Q: The target is a C-type lectin domain-containing protein from Euacanthomorphacea: MLFTILFKCLLSCKINHLHCCVLSGQDKEAINTKRNSCPEFWYSFNGRCYKYIATKMTWADAELYCRSVDSNLVSIHSLEEHNFVNAMIKSYDPTQAFTWIGLSDLHKEGSWMWSDGSKMDFLLWDEGQPDNAGENENCGHTNMYTHYKWNDYVCSLTFSFVCKKHCAC

The starting design is a 68-residue minibinder: GITEAQLERIIRRFRKRRAAAYPRLSPAERRRREAILERFIDLYQSLRRNGQLSPAEEEELRELLRQA

Backbone model:
């Protein structure tokens, strides 16, 4: 049973370029029974799993940590996702200290990308950000100021961070 | 003591002036202004964490304002 479901998932993903969680109804139900929830201490939102990491790391080390647990620094694609991530951070840190998210323009100054490769289809930069003056401000964090939006800052500084997995399957 | 909103306004004004001047600044002046910004941001986070700045942090803020 488990090998048959895993094999069907892998084959479907390779042949049709589909996400590994796109299976038949019966296969989905069997997989969901085993993988319906996120791993322990990961929180679910809209089919994705998120984890707050209190250990402060540079942006690069935080991304490497997230990748070591099959995730990336969090990407944010809606106000609802932003609010969920902020609420999760606040539940661990009521002061809502600056927290790394997956934003970077290290590849090309001024060209911001999510480290997980997802589209930049939602923007929540704080007022006046990102500015063009910060040659060393190539990484993004959340919880800036009294509106808790995004800001570009020095990648070598250490903050807590949030990891996001692609799929709960 | 200073509020988060007041310090936010100070930092926004400093960043705006830095951005406007940036093309004309020497590398040394760029580094100096980056260092000042980092200290402002550290004070902001301390203010958020503690609700107020310590006397030493208030003195640092005054010094940063003179340098800015």
């Amino acid at each position: 049973m488990l090998f048959t479901i895993l094999f069907k998932c892998l084959l479907s993903c390779k042949i049709n370029h589909l996400h590994c969680c796109v299976l038949s109804g019966q296969d989905k139900e069997a997989i969901n029974t085993k993988r319906n929830s996120c791993p322990e201490f990961w929180y679910s939102f809209n089919g994705r799993c998120y984890k707050y990491i209190a250990t402060k790391m540079t942006w690069a080390d935080a991304e490497l940590y997230c990748r070591s647990v099959d995730s990336n620094l969090v990407s944010i694609h809606s106000l609802e996702e932003h609010n969920f991530v902020n609420a999760m951070i606040k539940s661990y840190d009521p002061t809502q200290a600056f927290t790394w998210i997956g934003l970077s323009d290290l590849h090309k100054e001024g060209s911001w990308m999510w480290s997980d490769g997802s589209k930049m289809d939602f923007l929540l930069w704080d007022e006046g950000q990102p500015d063009n003056a910060g040659e060393n401000e190539n990484c993004g964090h959340t919880n800036m100021y009294t509106h808790y939006k995004w800001n570009d800052y020095v990648c070598s500084l250490t903050f807590s961070f949030v990891c996001k997995k692609h799929c709960a399957c | 003591g200073i509020t988060e909103a007041q310090l936010e306004r100070i930092i926004r004004r400093f960043r705006k002036r830095r951005a406007a001047a940036y093309p004309r600044l020497s590398p040394a002046e760029r580094r100096r202004r980056e260092a000042i910004l980092e200290r402002f941001i550290d004070l902001y986070q301390s203010l958020r964490r503690n609700g107020q700045l310590s006397p030493a942090e208030e003195e640092e803020l005054r010094e940063l304002l003179r340098q800015a």

Where do they meet?

A: Two binder helices lie across a site made mostly of loops. Helix 1 faces an acidic patch including target D131 and E137, while helix 2 covers target F98, Y145 and Y153. All structures and outcomes here are computed, and none has been confirmed by experiment.

Q: Binder Q45, on helix 2, rests on target F98 and hydrogen-bonds to its backbone. What is the expected affinity change for Q45F?

A: A large increase, making this mutant the baseline, the design to beat. F45 packs against target A97 and F98, probably burying more nonpolar surface than glutamine can. The pose also shifts: the binder gains contacts with target N136, Y153 and V154, but loses E8's hydrogen bonds to target T146 and I11's contact with target Y145.

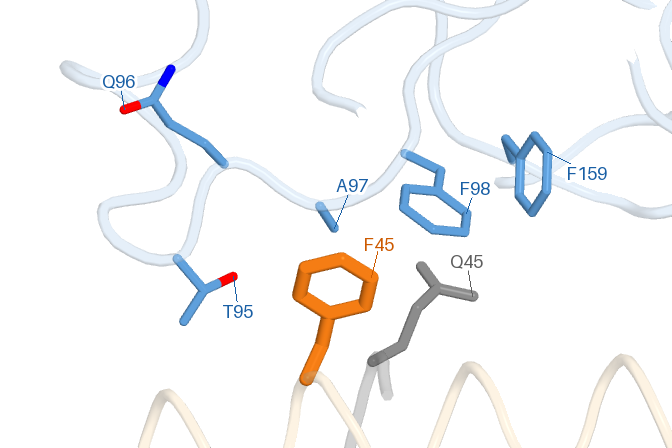
Q45F near target A97 and F98, with the old side chain gray, the new one orange and target residues blue. In every panel, a dashed line is a polar contact in that particular model; some don't hold up in repeat predictions, and the text doesn't count them.

Q: Binder R48, on helix 2, touches target T95 and hydrogen-bonds to the backbone of T95 and Y145. If I introduce R48E, what happens to binding?

A: Predicted binding decreases sharply, so R48 stays. No reliable pose emerges. Glutamate is shorter and cannot donate hydrogen bonds to backbone carbonyls, which likely releases both target loops.

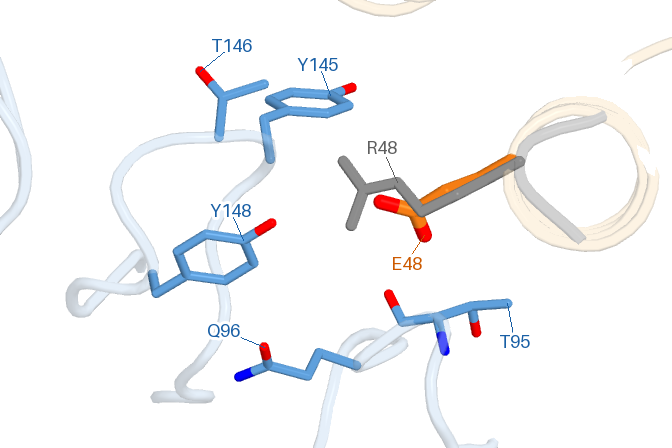
R48E laid onto the baseline pose, near target T95, Y145 and Y148.

Q: Binder F45 sits against target A97 and F98. Should F45L be considered a downgrade from the baseline?

A: Yes, a large predicted downgrade. The mutant cannot be placed with confidence. Leucine is hydrophobic too, so the ring's size or flat shape may be what matters.

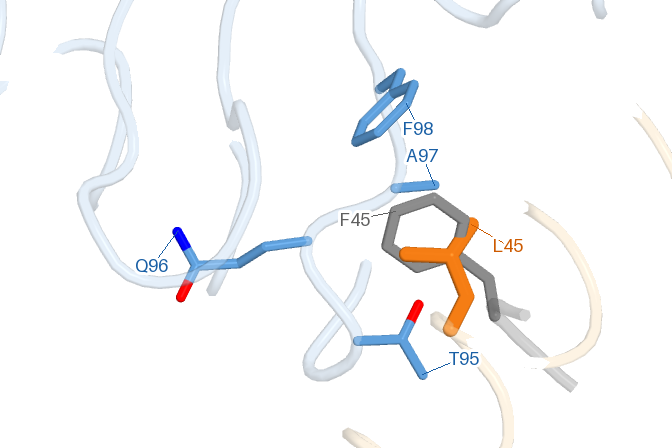
F45L beside target T95, Q96, A97 and F98.

Q: On helix 1, binder R15 forms salt bridges with target D131, E137 and D152, hydrogen-bonds to Q129 and N151, and touches Y153. Binder A19 has no steady contact. Does R15E+A19R bind more tightly than the baseline?

A: Yes, it is predicted to, and both substitutions carry forward. E15 touches and hydrogen-bonds to target Y153, while binder R19 and R18 each gain a salt bridge to target E137. They may take over pairing with the acidic patch, though neither substitution can be credited alone.

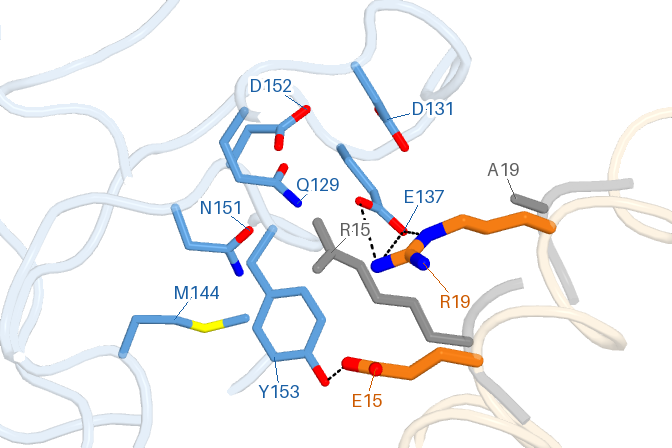
R15E+A19R near target D131, E137, D152 and Y153.

Q: Binder I41, on helix 2, nestles among target F98, Y153 and F159. Is I41A going to bind worse?

A: Yes, worse in the prediction. A41 reaches only target F98, so a methyl group probably leaves this aromatic cluster underfilled.

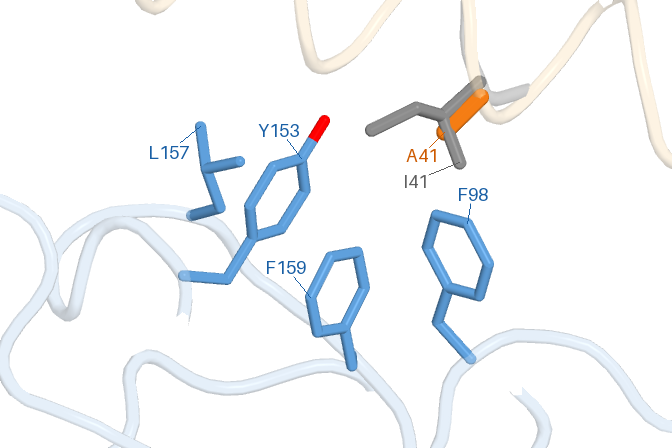
I41A among target F98, Y153 and F159.

Q: With binder I41 back in that cluster and F45 on target A97 and F98, what affinity change is expected for I41L+F45N?

A: A predicted decrease. L41 retains all three aromatic partners, but N45 touches only target A97, and binder R48 trades its hydrogen bond to target Y145 for one to Y148. Losing the ring is a plausible cause, although the two substitutions are not separated.

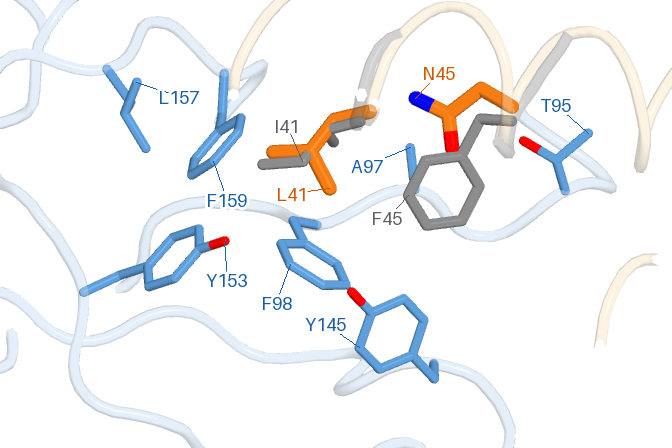
I41L+F45N near target A97, F98, Y153 and F159.

Q: Suppose F45I replaces the ring lying on target A97 and F98. What happens to binding?

A: Modelled binding drops steeply, with no dependable pose. A side chain branched close to the backbone is presumably a poor stand-in for a broad aromatic face.

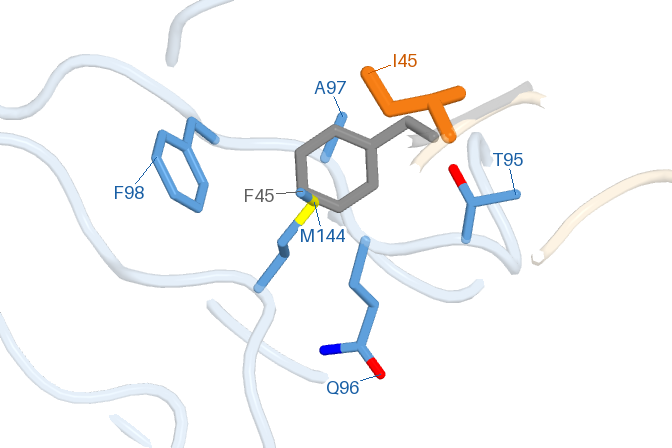
F45I near target A97, F98 and M144.

Q: Binder R12, on helix 1, leans on target Y145, and binder F45 still covers target A97 and F98. Is R12V+F45M a downgrade?

A: Yes, a large one by prediction. V12 makes no lasting contact, while M45 still touches target A97 and F98. The cost could come from lost packing on target Y145, methionine's flexibility, or both.

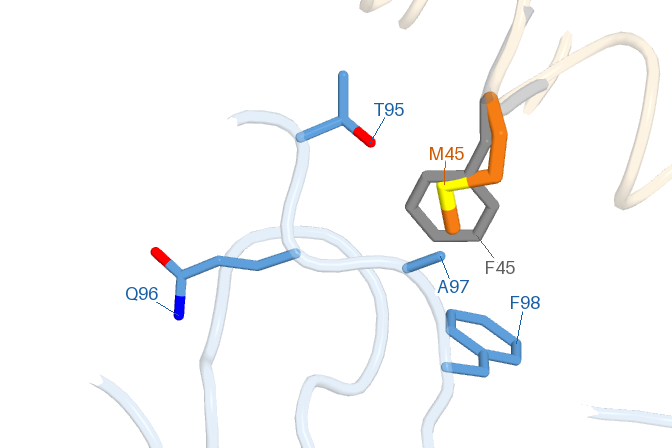
F45M beside target T95, Q96, A97 and F98.

Q: Binder Y44, on helix 2, also lies against target Y145. Does Y44L bind more tightly?

A: No, it is predicted to bind less tightly. L44 still meets target Y145, but binder R48 loses its hydrogen bond to that residue's backbone. The binder's tyrosine may help keep the arginine and the loop aligned.

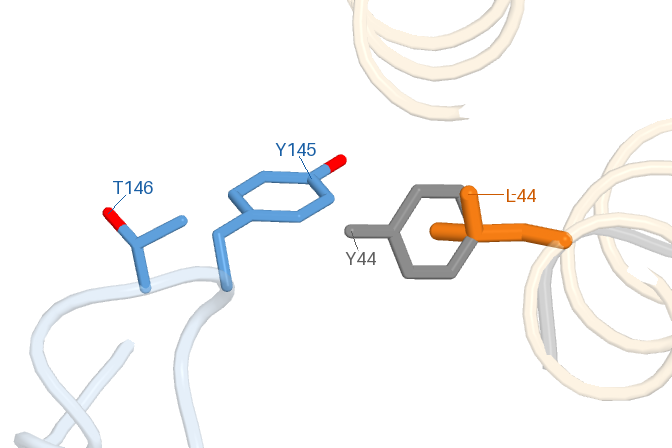
Y44L beside target Y145 and T146.

Q: Is Y44M, changing the same contact with target Y145, going to bind worse?

A: Yes, computed binding is worse. M44 only grazes target Y145, and the same R48 hydrogen bond disappears, which supports a bracing role for Y44.

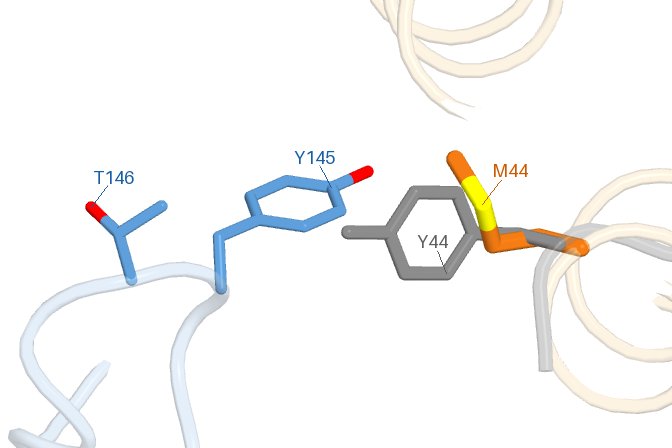
Y44M beside target Y145 and T146.

Q: Binder E15 touches and hydrogen-bonds to target Y153. What is the expected affinity change for E15K?

A: A large decrease. K15 still touches target Y153, without the hydrogen bond, and gains a salt bridge to target E137 and a hydrogen bond to the D152 backbone. Binder R19 gains contact with target D131, while binder R18 loses its bridge to E137. These exchanges do not readily explain so large a loss.

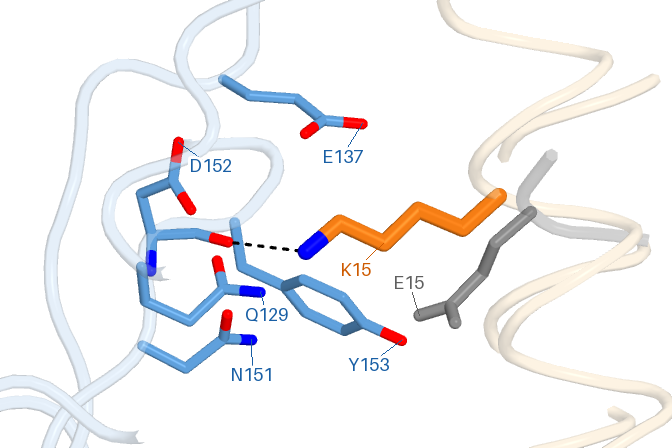
E15K near target E137, D152 and Y153.

Q: Binder R12 contacts target Y145, and binder E38, on helix 2, hydrogen-bonds to the side chain and backbone of target T158. What happens if I introduce R12A+E38Y?

A: Predicted binding falls greatly, and the pose is too uncertain to read. Alanine may give up packing on target Y145, and tyrosine may be too bulky beside T158, but the blame cannot be divided.

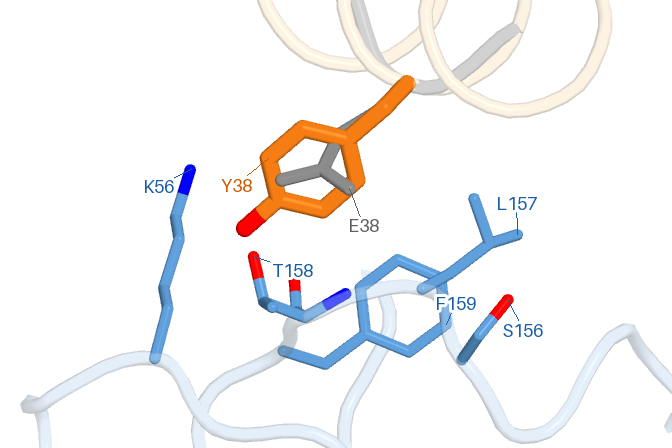
E38Y laid onto the baseline pose, near target K56, L157 and T158.

Q: Binder Y22, on helix 1, rests on target N136. Would Y22N count as a downgrade?

A: No, it is essentially a lateral move in the prediction, and the baseline keeps Y22. N22 has no stable target contact, suggesting that this ring contributes little.

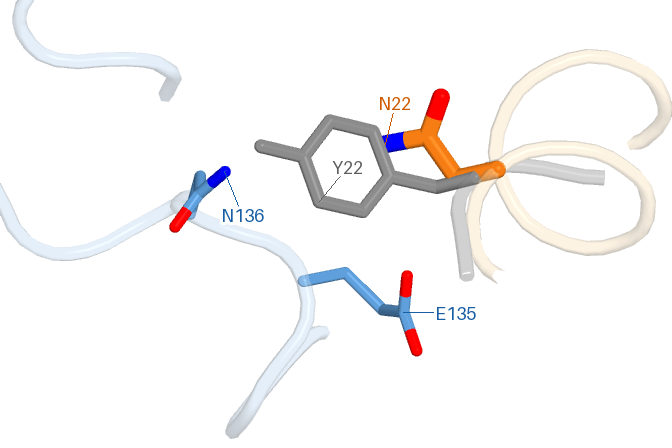
Y22N near target E135 and N136.

Q: Binder R19 forms a salt bridge with target E137. Does R19K bind more tightly?

A: No, about as tightly, as modelled, so R19 stays. K19 bridges to target D131 and E137 and touches A133. Either positive side chain seems to suit this acidic patch.

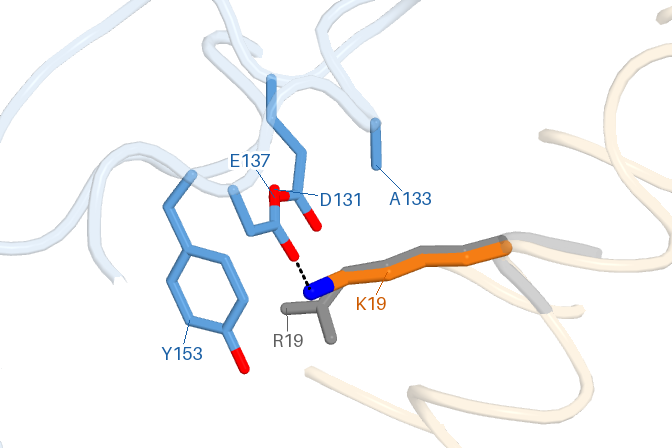
R19K near target D131, A133 and E137.

Q: Binder E38 has those hydrogen bonds to target T158 and also packs against it. Is E38Q going to bind worse?

A: No, it is predicted to bind better, and becomes the baseline. Q38 keeps the hydrogen bonds and now packs against target L157, although binder R18 loses its salt bridge to target E137. A neutral amide is probably easier to bury beside a leucine than a charged carboxylate is.

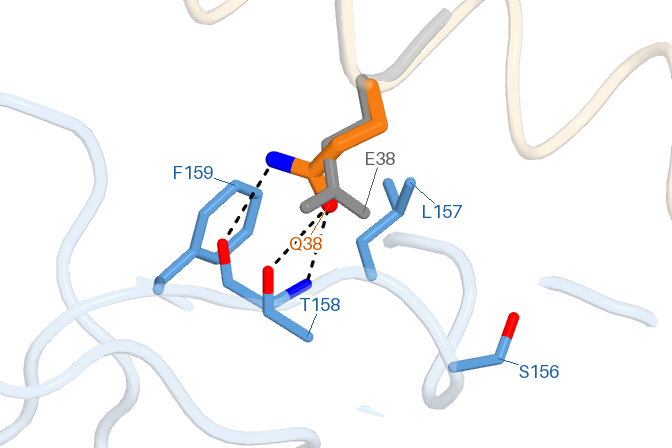
E38Q beside target L157 and T158.

Q: In this baseline, binder F45 still lies on target A97 and F98. What affinity change is expected from F45L now?

A: Again a large predicted decrease. L45 touches target A97 but misses F98, which suggests that spanning both is part of the ring's value.

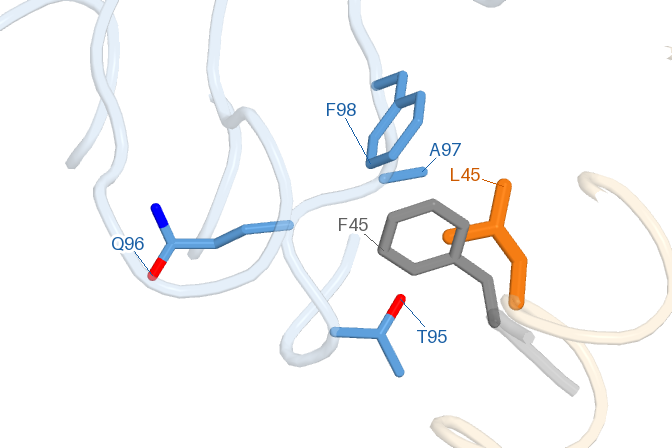
F45L near target T95, Q96, A97 and F98.

Q: Binder E15 remains hydrogen-bonded to target Y153. What happens to binding with E15R?

A: Predicted binding stays about level, and E15 is kept. R15 forms salt bridges with target E137 and D152, hydrogen-bonds to N151 and touches Y153. This points to A19R as the likelier source of the gain in R15E+A19R, though the background now includes Q38. It also means positive charge alone is unlikely to explain E15K.

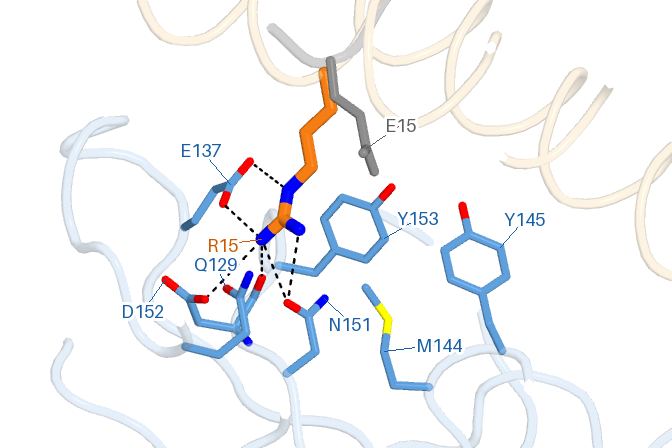
E15R near target E137, N151, D152 and Y153.

Q: Which design comes out best overall?

A: Q45F+R15E+A19R+E38Q, with a confidently modelled interface and far better predicted binding than the start: GITEAQLERIIRRFEKRRRAAYPRLSPAERRRREAILQRFIDLYFSLRRNGQLSPAEEEELRELLRQA

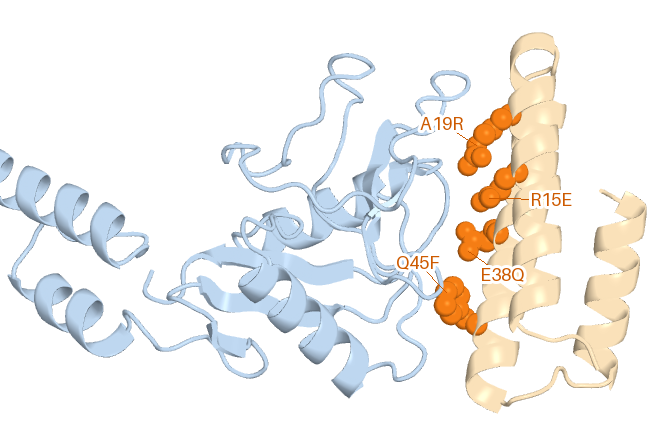
The final complex, with the target pale blue, the binder pale orange and side chains that differ from the start as orange spheres.

Q: What does this target want from a binder?

A: The predictions favor a closely fitted helix 2: phenylalanine at 45 over target A97 and F98, a bulky aliphatic residue such as isoleucine at 41 among target F98, Y153 and F159, and tyrosine at 44 against target Y145. Around that core, they favor arginine at 48 to hydrogen-bond to loop backbones, and neutral glutamine at 38 beside target L157 and T158.

On helix 1, they favor arginine or lysine at 19, facing target D131 and E137. Position 15 accepts glutamate or arginine, and position 22 can do without its ring. Keeping binder R12 is prudent, although its replacements appear only in double mutants.

They argue against nonaromatic replacements at 44 or 45, alanine at 41, glutamate at 48 and lysine at 15. Extra salt bridges do not by themselves mean tighter predicted binding.